The target was a type II secretion system protein GspE N-terminal domain-containing protein from Archangiaceae.

Target sequence: MRLGELWVASGLLASAQVETALAFQARWRCRLGEAAVRMGLLGPEQLLISLARQLQVPFIRREGLERIPEGMVRCVPPRVLERLRMCPLRVEWRDDARGTVFVATSEPGNLVKLDDMAFATGCSVRPVLALAEDIEHLLGRVGVLAARERSIELNPEDAHVRLRITRDYFAL

Starting minibinder sequence: MSLRERFERRFEEFAARNNISPENLEIQLDFVATGIFIGWPDENLSDEEIEELDELARLYKEVRRAR

The two are predicted to dock like this:
Amino acid sequence: MRLGELWVASGLLASAQVETALAFQARWRCRLGEAAVRMGLLGPEQLLISLARQLQVPFIRREGLERIPEGMVRCVPPRVLERLRMCPLRVEWRDDARGTVFVATSEPGNLVKLDDMAFATGCSVRPVLALAEDIEHLLGRVGVLAARERSIELNPEDAHVRLRITRDYFAL
Amino acid sequence: MSLRERFERRFEEFAARNNISPENLEIQLDFVATGIFIGWPDENLSDEEIEELDELARLYKEVRRAR
Repeated sequence: MRLGELWVASGLLASAQVETALAFQARWRCRLGEAAVRMGLLGPEQLLISLARQLQVPFIRREGLERIPEGMVRCVPPRVLERLRMCPLRVEWRDDARGTVFVATSEPGNLVKLDDMAFATGCSVRPVLALAEDIEHLLGRVGVLAARERSIELNPEDAHVRLRITRDYFAL
Repeated sequence: MSLRERFERRFEEFAARNNISPENLEIQLDFVATGIFIGWPDENLSDEEIEELDELARLYKEVRRAR
């Protein structure tokens, strides 16, 4: 279902409000969700929840992203985090096979990026929807967006080893 | 009633009351145990249910630690 149709069907916006957002989108060449938020028709959280419903994926709010330990974020090389704009949330070990990493992403349907993360981590990847601005805020706060000035990003070969953090880091 | 039995009863009641699959609720409790809250499409938890979820996460940690 298209996002605007979901808003109308759920009673979140009237058809006229969706049409106004579509006109704004066309004028400013932005995503419909961005249009609705910039026009004050929806709050960021309402957009996040409606996108999660459209895509049928779990989601994480900014407050949740702010609670992720910096060590978890740094298990993935800064260059990979910056390129993919994804953030690891938790690693789970269920079998003796590869682990599963839950990642925050604004593009949970972008299979190419999810595959890139799976390759970089050696884990299966499960996406959790987050707003792009919230992910960028987190990555800026931990210095990844300014990571070019840090030595941490100098050894990409070591990055895959760091993701082998023990289960007890996020166990329980 | 044992700690495990109290947890399992409350877990099942919470899942049924809020229409959350046991698998998804377990994933949520794993996140909450680390201080992280995620949301699920179509859920609508009241403040009272969020408080219960926090208590379930505490019990979940205790039950898992006792193993």

Every structure and binding outcome described here came from computation, not from experimental measurement.

The first variant carried Ile27Lys and Asp30Glu in the binder's second helix, where Ile27 had rested on target Phe102 and Asp30 had formed a salt bridge with target Arg90. With these mutations, affinity was predicted to fall sharply. The binder could no longer be placed reliably. A charged lysine probably made a poor partner for the aromatic ring, although the longer acid may also have contributed.

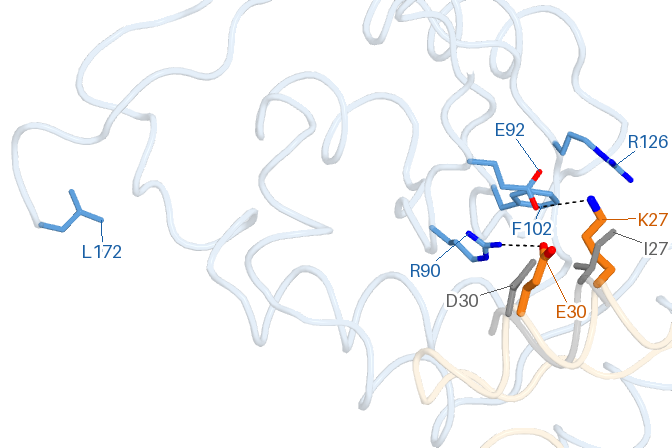
Ile27Lys and Asp30Glu near target Arg90, Glu92 and Phe102, with old side chains in gray, new ones in orange and target residues in blue. Throughout, dashed lines are the polar contacts of just the one model drawn; the discussion ignores those that don't recur across predictions.

The next variant combined Phe31Ile, Ala33Ser, Ile36Leu and Ile38Leu. Binder Phe31 had lain against target Leu89, Arg90 and Phe102, while Ala33 had no steady partner. In the following loop, Ile36 and Ile38 had met target Ile68 and Ile60, respectively. In the parent sequence, the set seemed highly unfavorable to predicted binding. No dependable complex emerged even though all three contact residues stayed hydrophobic, suggesting that shape mattered too.

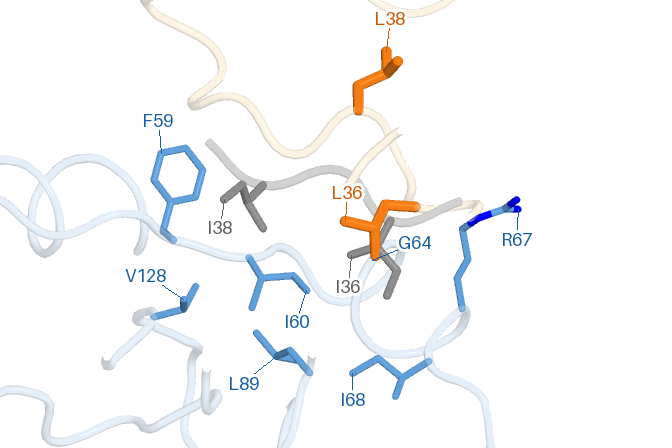
Ile36Leu and Ile38Leu, overlaid on the parent pose, near target Ile60 and Ile68.

Trp40Ile and Pro41Tyr came further along the binder's loop, where Trp40 had covered target Pro58 and Pro41 had nestled against target Arg53, Gln56 and Val57. The modelled complex was likely far looser than with the parent sequence. Its geometry was uncertain, perhaps because the loop had lost both a flat aromatic face and proline's backbone restraint.

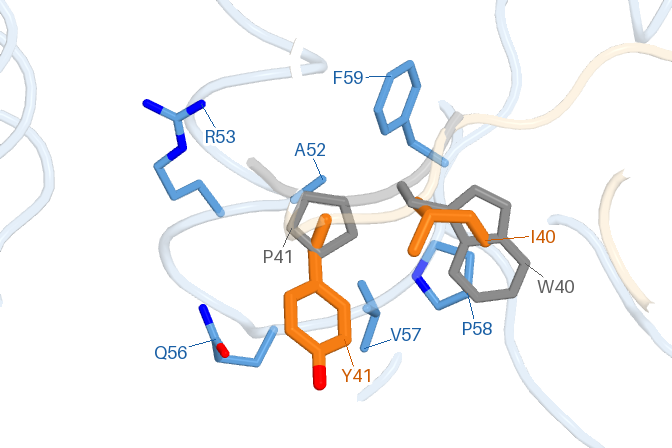
Trp40Ile and Pro41Tyr beside target Arg53, Gln56, Val57 and Pro58.

Asp30Val and Ile36Phe replaced the binder's partners for target Arg90 and Ile68. Judged against the parent sequence, the predicted hold was much looser. Val30 touched target Arg90, Glu92 and Phe102, and Phe36 touched target Arg67 and Ile68. Binder Glu23 and Glu26 gained polar contacts with target Arg126, and binder Asn24 reached target Pro58. These additions apparently did not repay the loss of the Arg90 salt bridge and of binder Trp40's contact with Pro58.

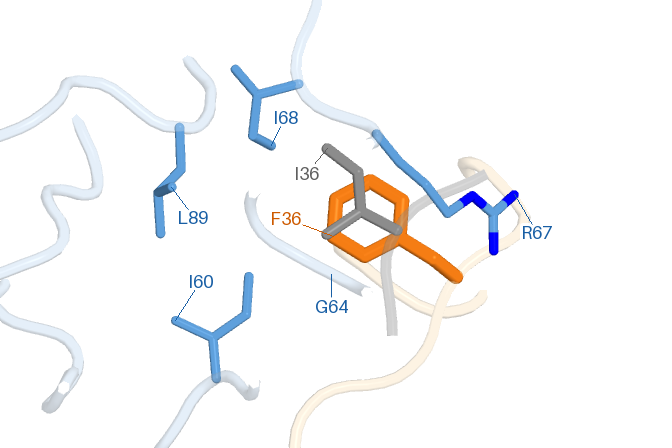
Ile36Phe beside target Arg67 and Ile68.

Thr34Gln, Trp40Leu, Pro41Tyr and Asp42Phe were tried together. Binder Thr34 had made no steady contact, whereas Trp40 and Pro41 had lain along the target from Arg53 to Pro58, and Asp42 had paired with that arginine. For a binder carrying all four, affinity was expected to drop steeply. No clear binding mode remained, plausibly because ring packing and a charge pair were disturbed at once.

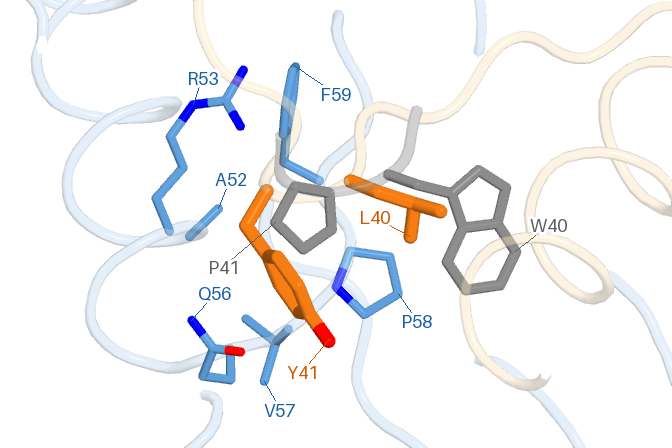
Trp40Leu and Pro41Tyr near target Arg53, Gln56 and Pro58.

Ile27Gln changed the contact with target Phe102, and Tyr60Trp changed a residue in the binder's third helix that had no regular target partner. The pair appeared unfavorable to computed binding. Gln27 still lay on Phe102, and Trp60 gained no contact. A polar amide may have suited the ring less well than isoleucine, though an indirect effect of the tryptophan remained possible.

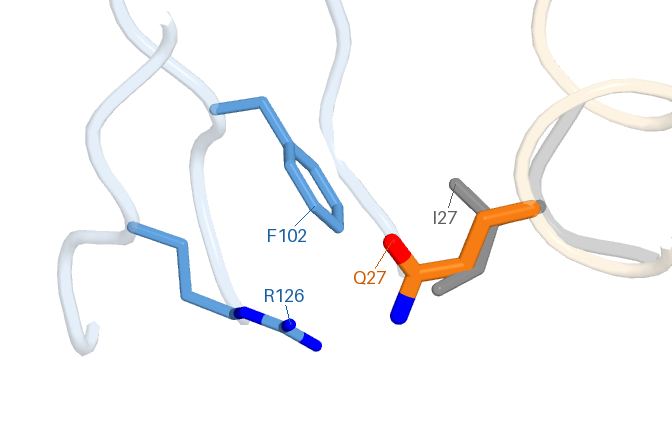
Ile27Gln near target Phe102 and Arg126.

Phe31Lys and Ile36Thr put polar side chains where the binder had met target Leu89, Arg90, Phe102 and Ile68. The resulting complex was predicted to be much looser than the parent's. It lacked a trustworthy pose. Burying polar groups on this largely nonpolar surface was probably costly, and Arg90 could also have repelled the lysine.

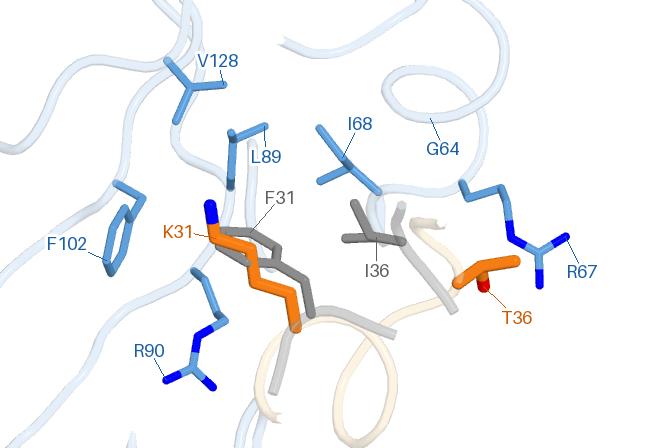
Phe31Lys and Ile36Thr, overlaid on the parent pose, near target Ile68, Leu89, Arg90 and Phe102.

Asp30Tyr removed the acid paired with target Arg90, while Arg64Met altered a third-helix binder residue then without a steady contact. Compared with the parent sequence, the modelled grip was far weaker. New contacts could not be assigned, but a bulky ring may have been hard to accommodate beside Arg90.

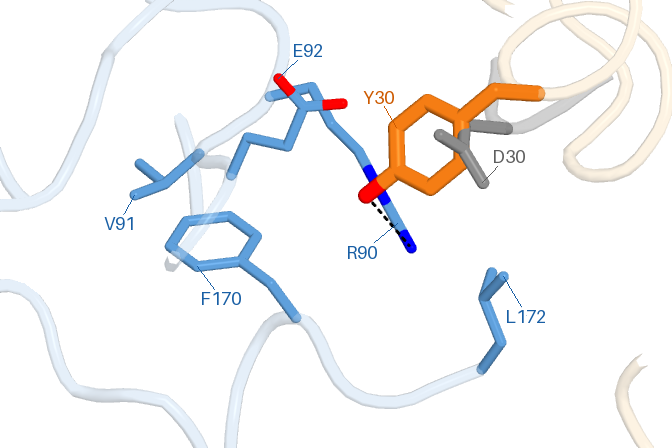
Asp30Tyr near target Arg90, Glu92 and Phe170.

Ile38Val shortened the side chain on target Ile60, and Asp42His replaced the acid facing target Arg53. With both in the binder, computed affinity fell greatly. The pose was unresolved, and reduced hydrophobic contact, lost charge attraction or both could have been responsible.

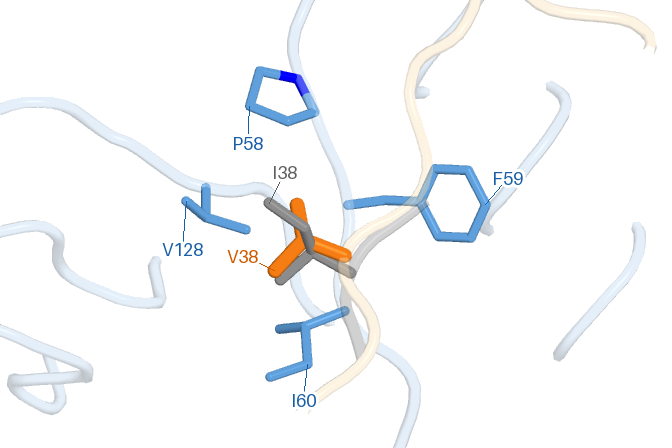
Ile38Val near target Ile60 and Val128.

Asp30Glu, Phe31Met, Ile38Ala and Arg64Gln followed. The first three positions had together contacted target Arg90, Leu89, Phe102 and Ile60, while the fourth had no steady partner. Placed in the parent sequence, they seemed very damaging to predicted binding. The binder found no well-defined position, possibly because flexible methionine and small alanine could not fill the space left by phenylalanine and isoleucine.

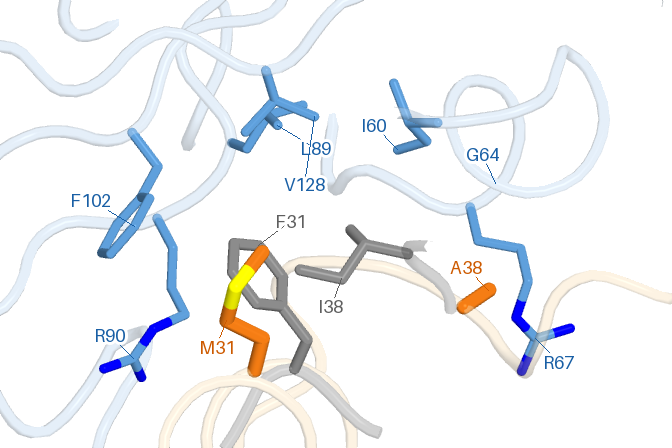
Phe31Met and Ile38Ala, overlaid on the parent pose, near target Ile60, Leu89 and Phe102.

Phe11Leu and Glu13Ala lay in the binder's first helix, where neither original residue had consistently touched the target. The modelled complex was likely tighter than the parent's, and both mutations were carried forward. Neither new residue engaged the target, so their contacts did not explain the gain.

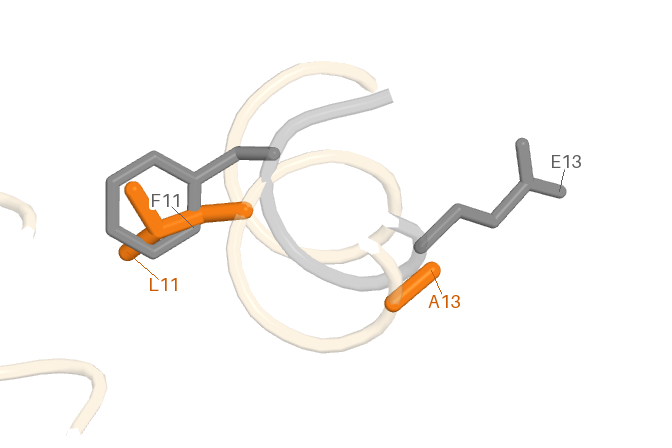
Phe11Leu and Glu13Ala, with no target residue close enough to be drawn.

The new parent sequence received Ile38Asn, Gly39Leu, Pro41Ile and Glu43Phe. Binder Ile38 had contacted target Ile60, and Pro41 the patch around target Gln56. Gly39 had made a backbone-to-backbone hydrogen bond with target Phe59, which Glu43 only grazed. Against its parent, this variant's expected hold was far looser. No reliable arrangement was found, and replacing both glycine and proline may have changed the loop's preferred shape.

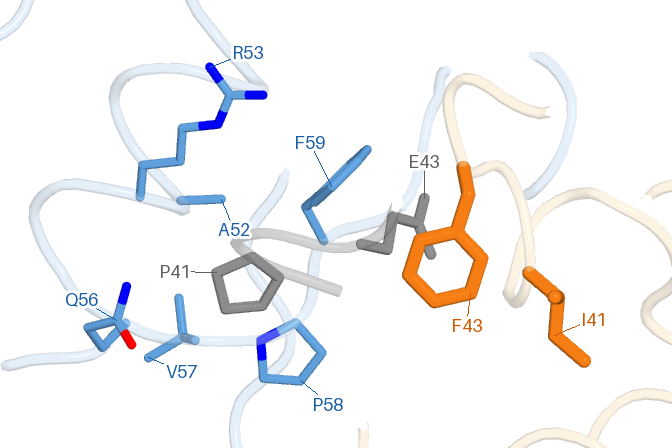
Pro41Ile and Glu43Phe, overlaid on the parent pose, near target Arg53, Gln56 and Phe59.

Asp30Gln, Ile36Lys, Trp40Tyr and Asp42Tyr formed another set. In this parent, binder Asp30 had paired with target Arg90 but also sat near the like-charged target Glu92. Ile36 and Trp40 had touched target Ile68 and Pro58, and Asp42 had hydrogen-bonded to target Gln56. With these mutations, affinity was predicted to decline sharply. The binder's placement was doubtful, and a lysine facing hydrophobic Ile68 was one of several possible causes.

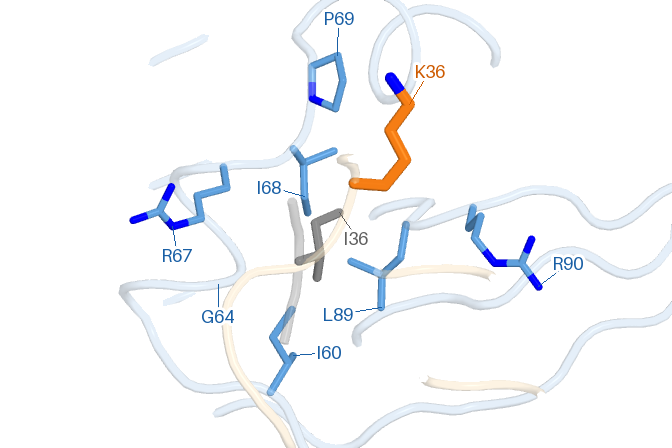
Ile36Lys, overlaid on the parent pose, near target Arg67 and Ile68.

Trp40Tyr, at the contact with target Pro58, was next paired with Ala66Gln, at a third-helix binder position without a partner. The combination seemed strongly unfavorable to modelled binding. The binder shifted, leaving Tyr40 only brushing target Phe59 and Arg61. Binder Pro41 gained a backbone hydrogen bond to target Arg53, while Asp42 lost its bond to target Gln56. Slipping off Pro58 probably hurt, but neither mutation could be blamed alone.

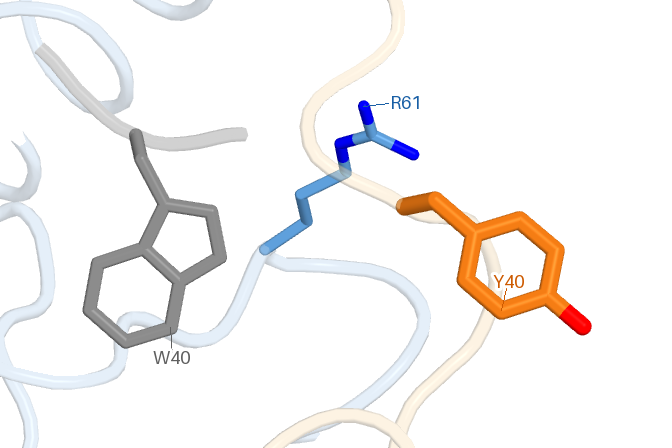
Trp40Tyr near target Arg61, with the parent binder overlaid on the variant's pose.

Arg9Lys, Asp30Gly, Trp40Tyr and Arg58Glu were then combined. Binder Arg9 and Arg58, in the first and third helices, had no steady contacts. Asp30 had sat by target Arg90 and Glu92, and Trp40 on target Pro58. The complex was predicted to be tighter than the parent's, and all four mutations joined the parent sequence.

Gly30 made a backbone hydrogen bond to Arg90, Tyr40 stayed on Pro58, and binder Pro41 added contact with target Ala52, although binder Asp42 lost its bond to target Gln56. Glycine may have relieved repulsion from Glu92 while letting the backbone approach Arg90, as larger neutral replacements perhaps could not. No single mutation was isolated, and tyrosine at position 40 had now accompanied both losses and a gain.

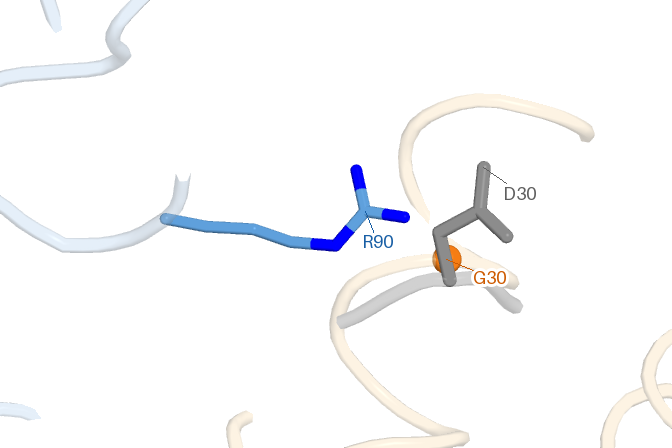
Asp30Gly beside target Arg90.

Ile27Leu, Phe37His, Gly39Arg and Tyr40Phe were made in this updated parent. Binder Ile27, Gly39 and Tyr40 had engaged target Phe102, Phe59 and Pro58, respectively, while Phe37 had skimmed target Ile60 and Arg61. Relative to the parent sequence, the computed hold was much looser. Most contacts survived, and Arg39 even added packing against Phe59. However, it brought positive charge near target Arg61, His37 grazed only Ile60, and binder Ile36 lost a contact with target Arg67. Repulsion and a less accommodating loop were plausible causes.

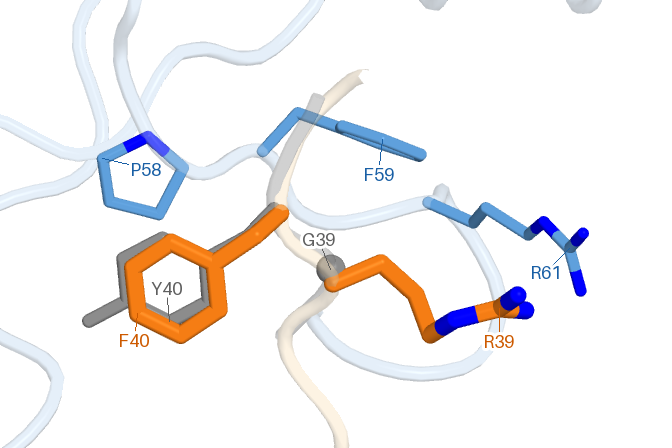
Gly39Arg and Tyr40Phe beside target Pro58, Phe59 and Arg61.

Thr34Ser and Arg64Lys each kept the original chemical class. Binder Thr34 had lightly touched target Arg90 and Phe170, and binder Arg64 by now formed a salt bridge with target Glu92 while lying near Arg90. With this pair, affinity was expected to hold roughly steady, and the parent sequence was kept. Ser34 hydrogen-bonded to Arg90, whereas Lys64 had no lasting contact. The new bond and reduced repulsion may have offset the lost salt bridge.

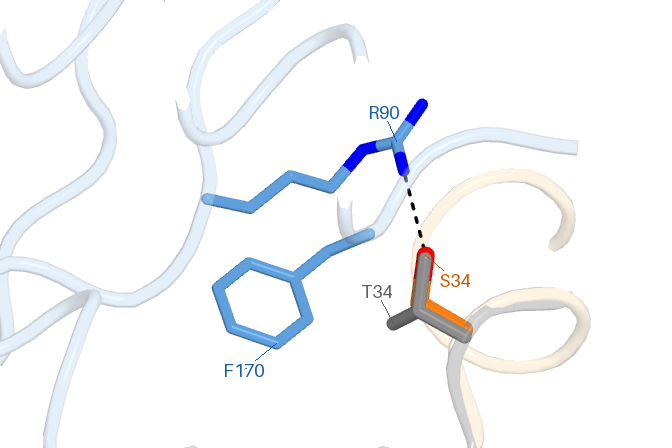
Thr34Ser near target Arg90 and Phe170.

Thr34Ser was also paired with Phe37Glu. Both original residues had made only glancing contacts, Thr34 with target Arg90 and Phe170, and Phe37 with target Ile60 and Arg61. In the parent sequence, the pair appeared highly unfavorable to predicted binding. Ser34 merely brushed Arg90, Glu37 grazed target Ile60 and Gly64, and binder Ile36 came off target Arg67. Since serine had been tolerated alongside Arg64Lys, glutamate was the likelier cause, perhaps because the phenyl ring had supported the loop.

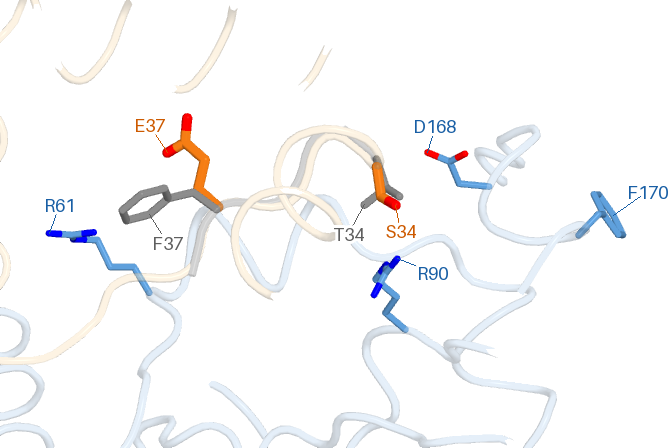
Thr34Ser and Phe37Glu near target Arg61, Arg90 and Phe170.

Another variant carried Phe31Lys, Ala33Val, Phe37Tyr and Lys61Arg. Binder Phe31 had pressed against target Leu89, Arg90 and Phe102, and Phe37 had just reached target Ile60 and Arg61. Binder Ala33 and Lys61 had no steady partners. The modelled complex was likely far looser than the parent's. As with the earlier Phe31Lys variant, no convincing pose emerged, consistent with a need for the aromatic ring.

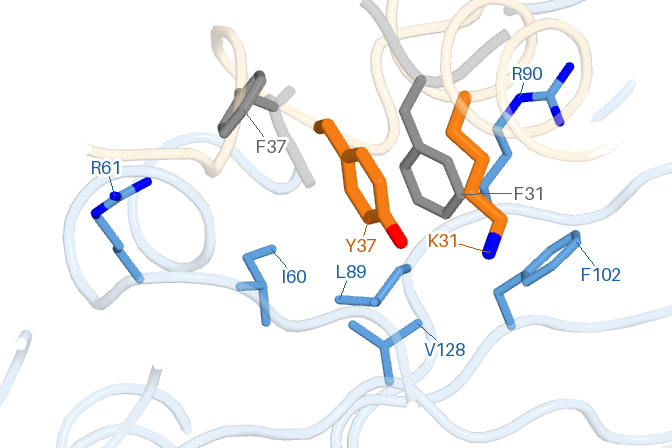
Phe31Lys and Phe37Tyr, overlaid on the parent pose, near target Ile60, Leu89, Arg90 and Phe102.

The best design overall carried Arg9Lys, Phe11Leu, Glu13Ala, Asp30Gly, Trp40Tyr and Arg58Glu. It was predicted to bind far better than the starting design, and its interface was modelled with confidence.

Final sequence: MSLRERFEKRLEAFAARNNISPENLEIQLGFVATGIFIGYPDENLSDEEIEELDELAELYKEVRRAR

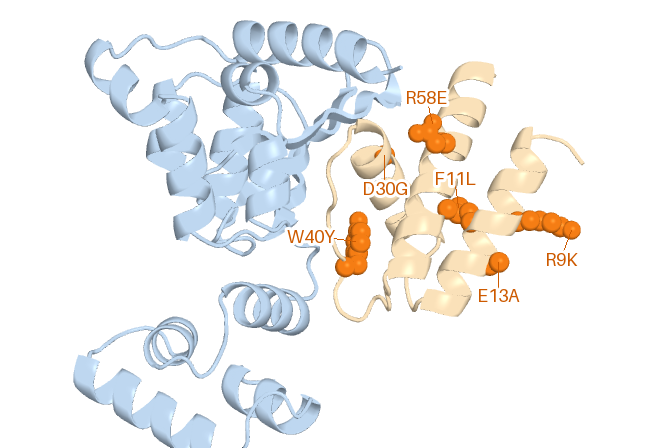
The final complex, with the target in pale blue, the binder in pale orange and side chains that differ from the start as orange spheres.

The predictions favored a closely fitted hydrophobic face on the binder's second helix and the following loop: Ile27 on target Phe102, Phe31 on target Leu89, Arg90 and Phe102, Ile36 on target Arg67 and Ile68, and Ile38 on target Ile60. Binder glycines 30, 35 and 39 supplied backbone hydrogen bonds to target Arg90, Arg67 and Phe59, respectively. The preferred loop also kept phenylalanine at 37, an aromatic ring at 40 seated on target Pro58, proline at 41 and an acid at 42 beside target Arg53. The salt bridge from binder Arg64 to target Glu92 appeared replaceable.

Because mutations always came in groups, these preferences remained inferences. The predictions argued against polar or charged residues on the hydrophobic face, larger side chains at binder positions 30 and 39, positive charge near target Arg61, and replacement of Pro41. Even swaps among hydrophobic residues often fared poorly, so the favored binder matched this target in shape as well as chemistry.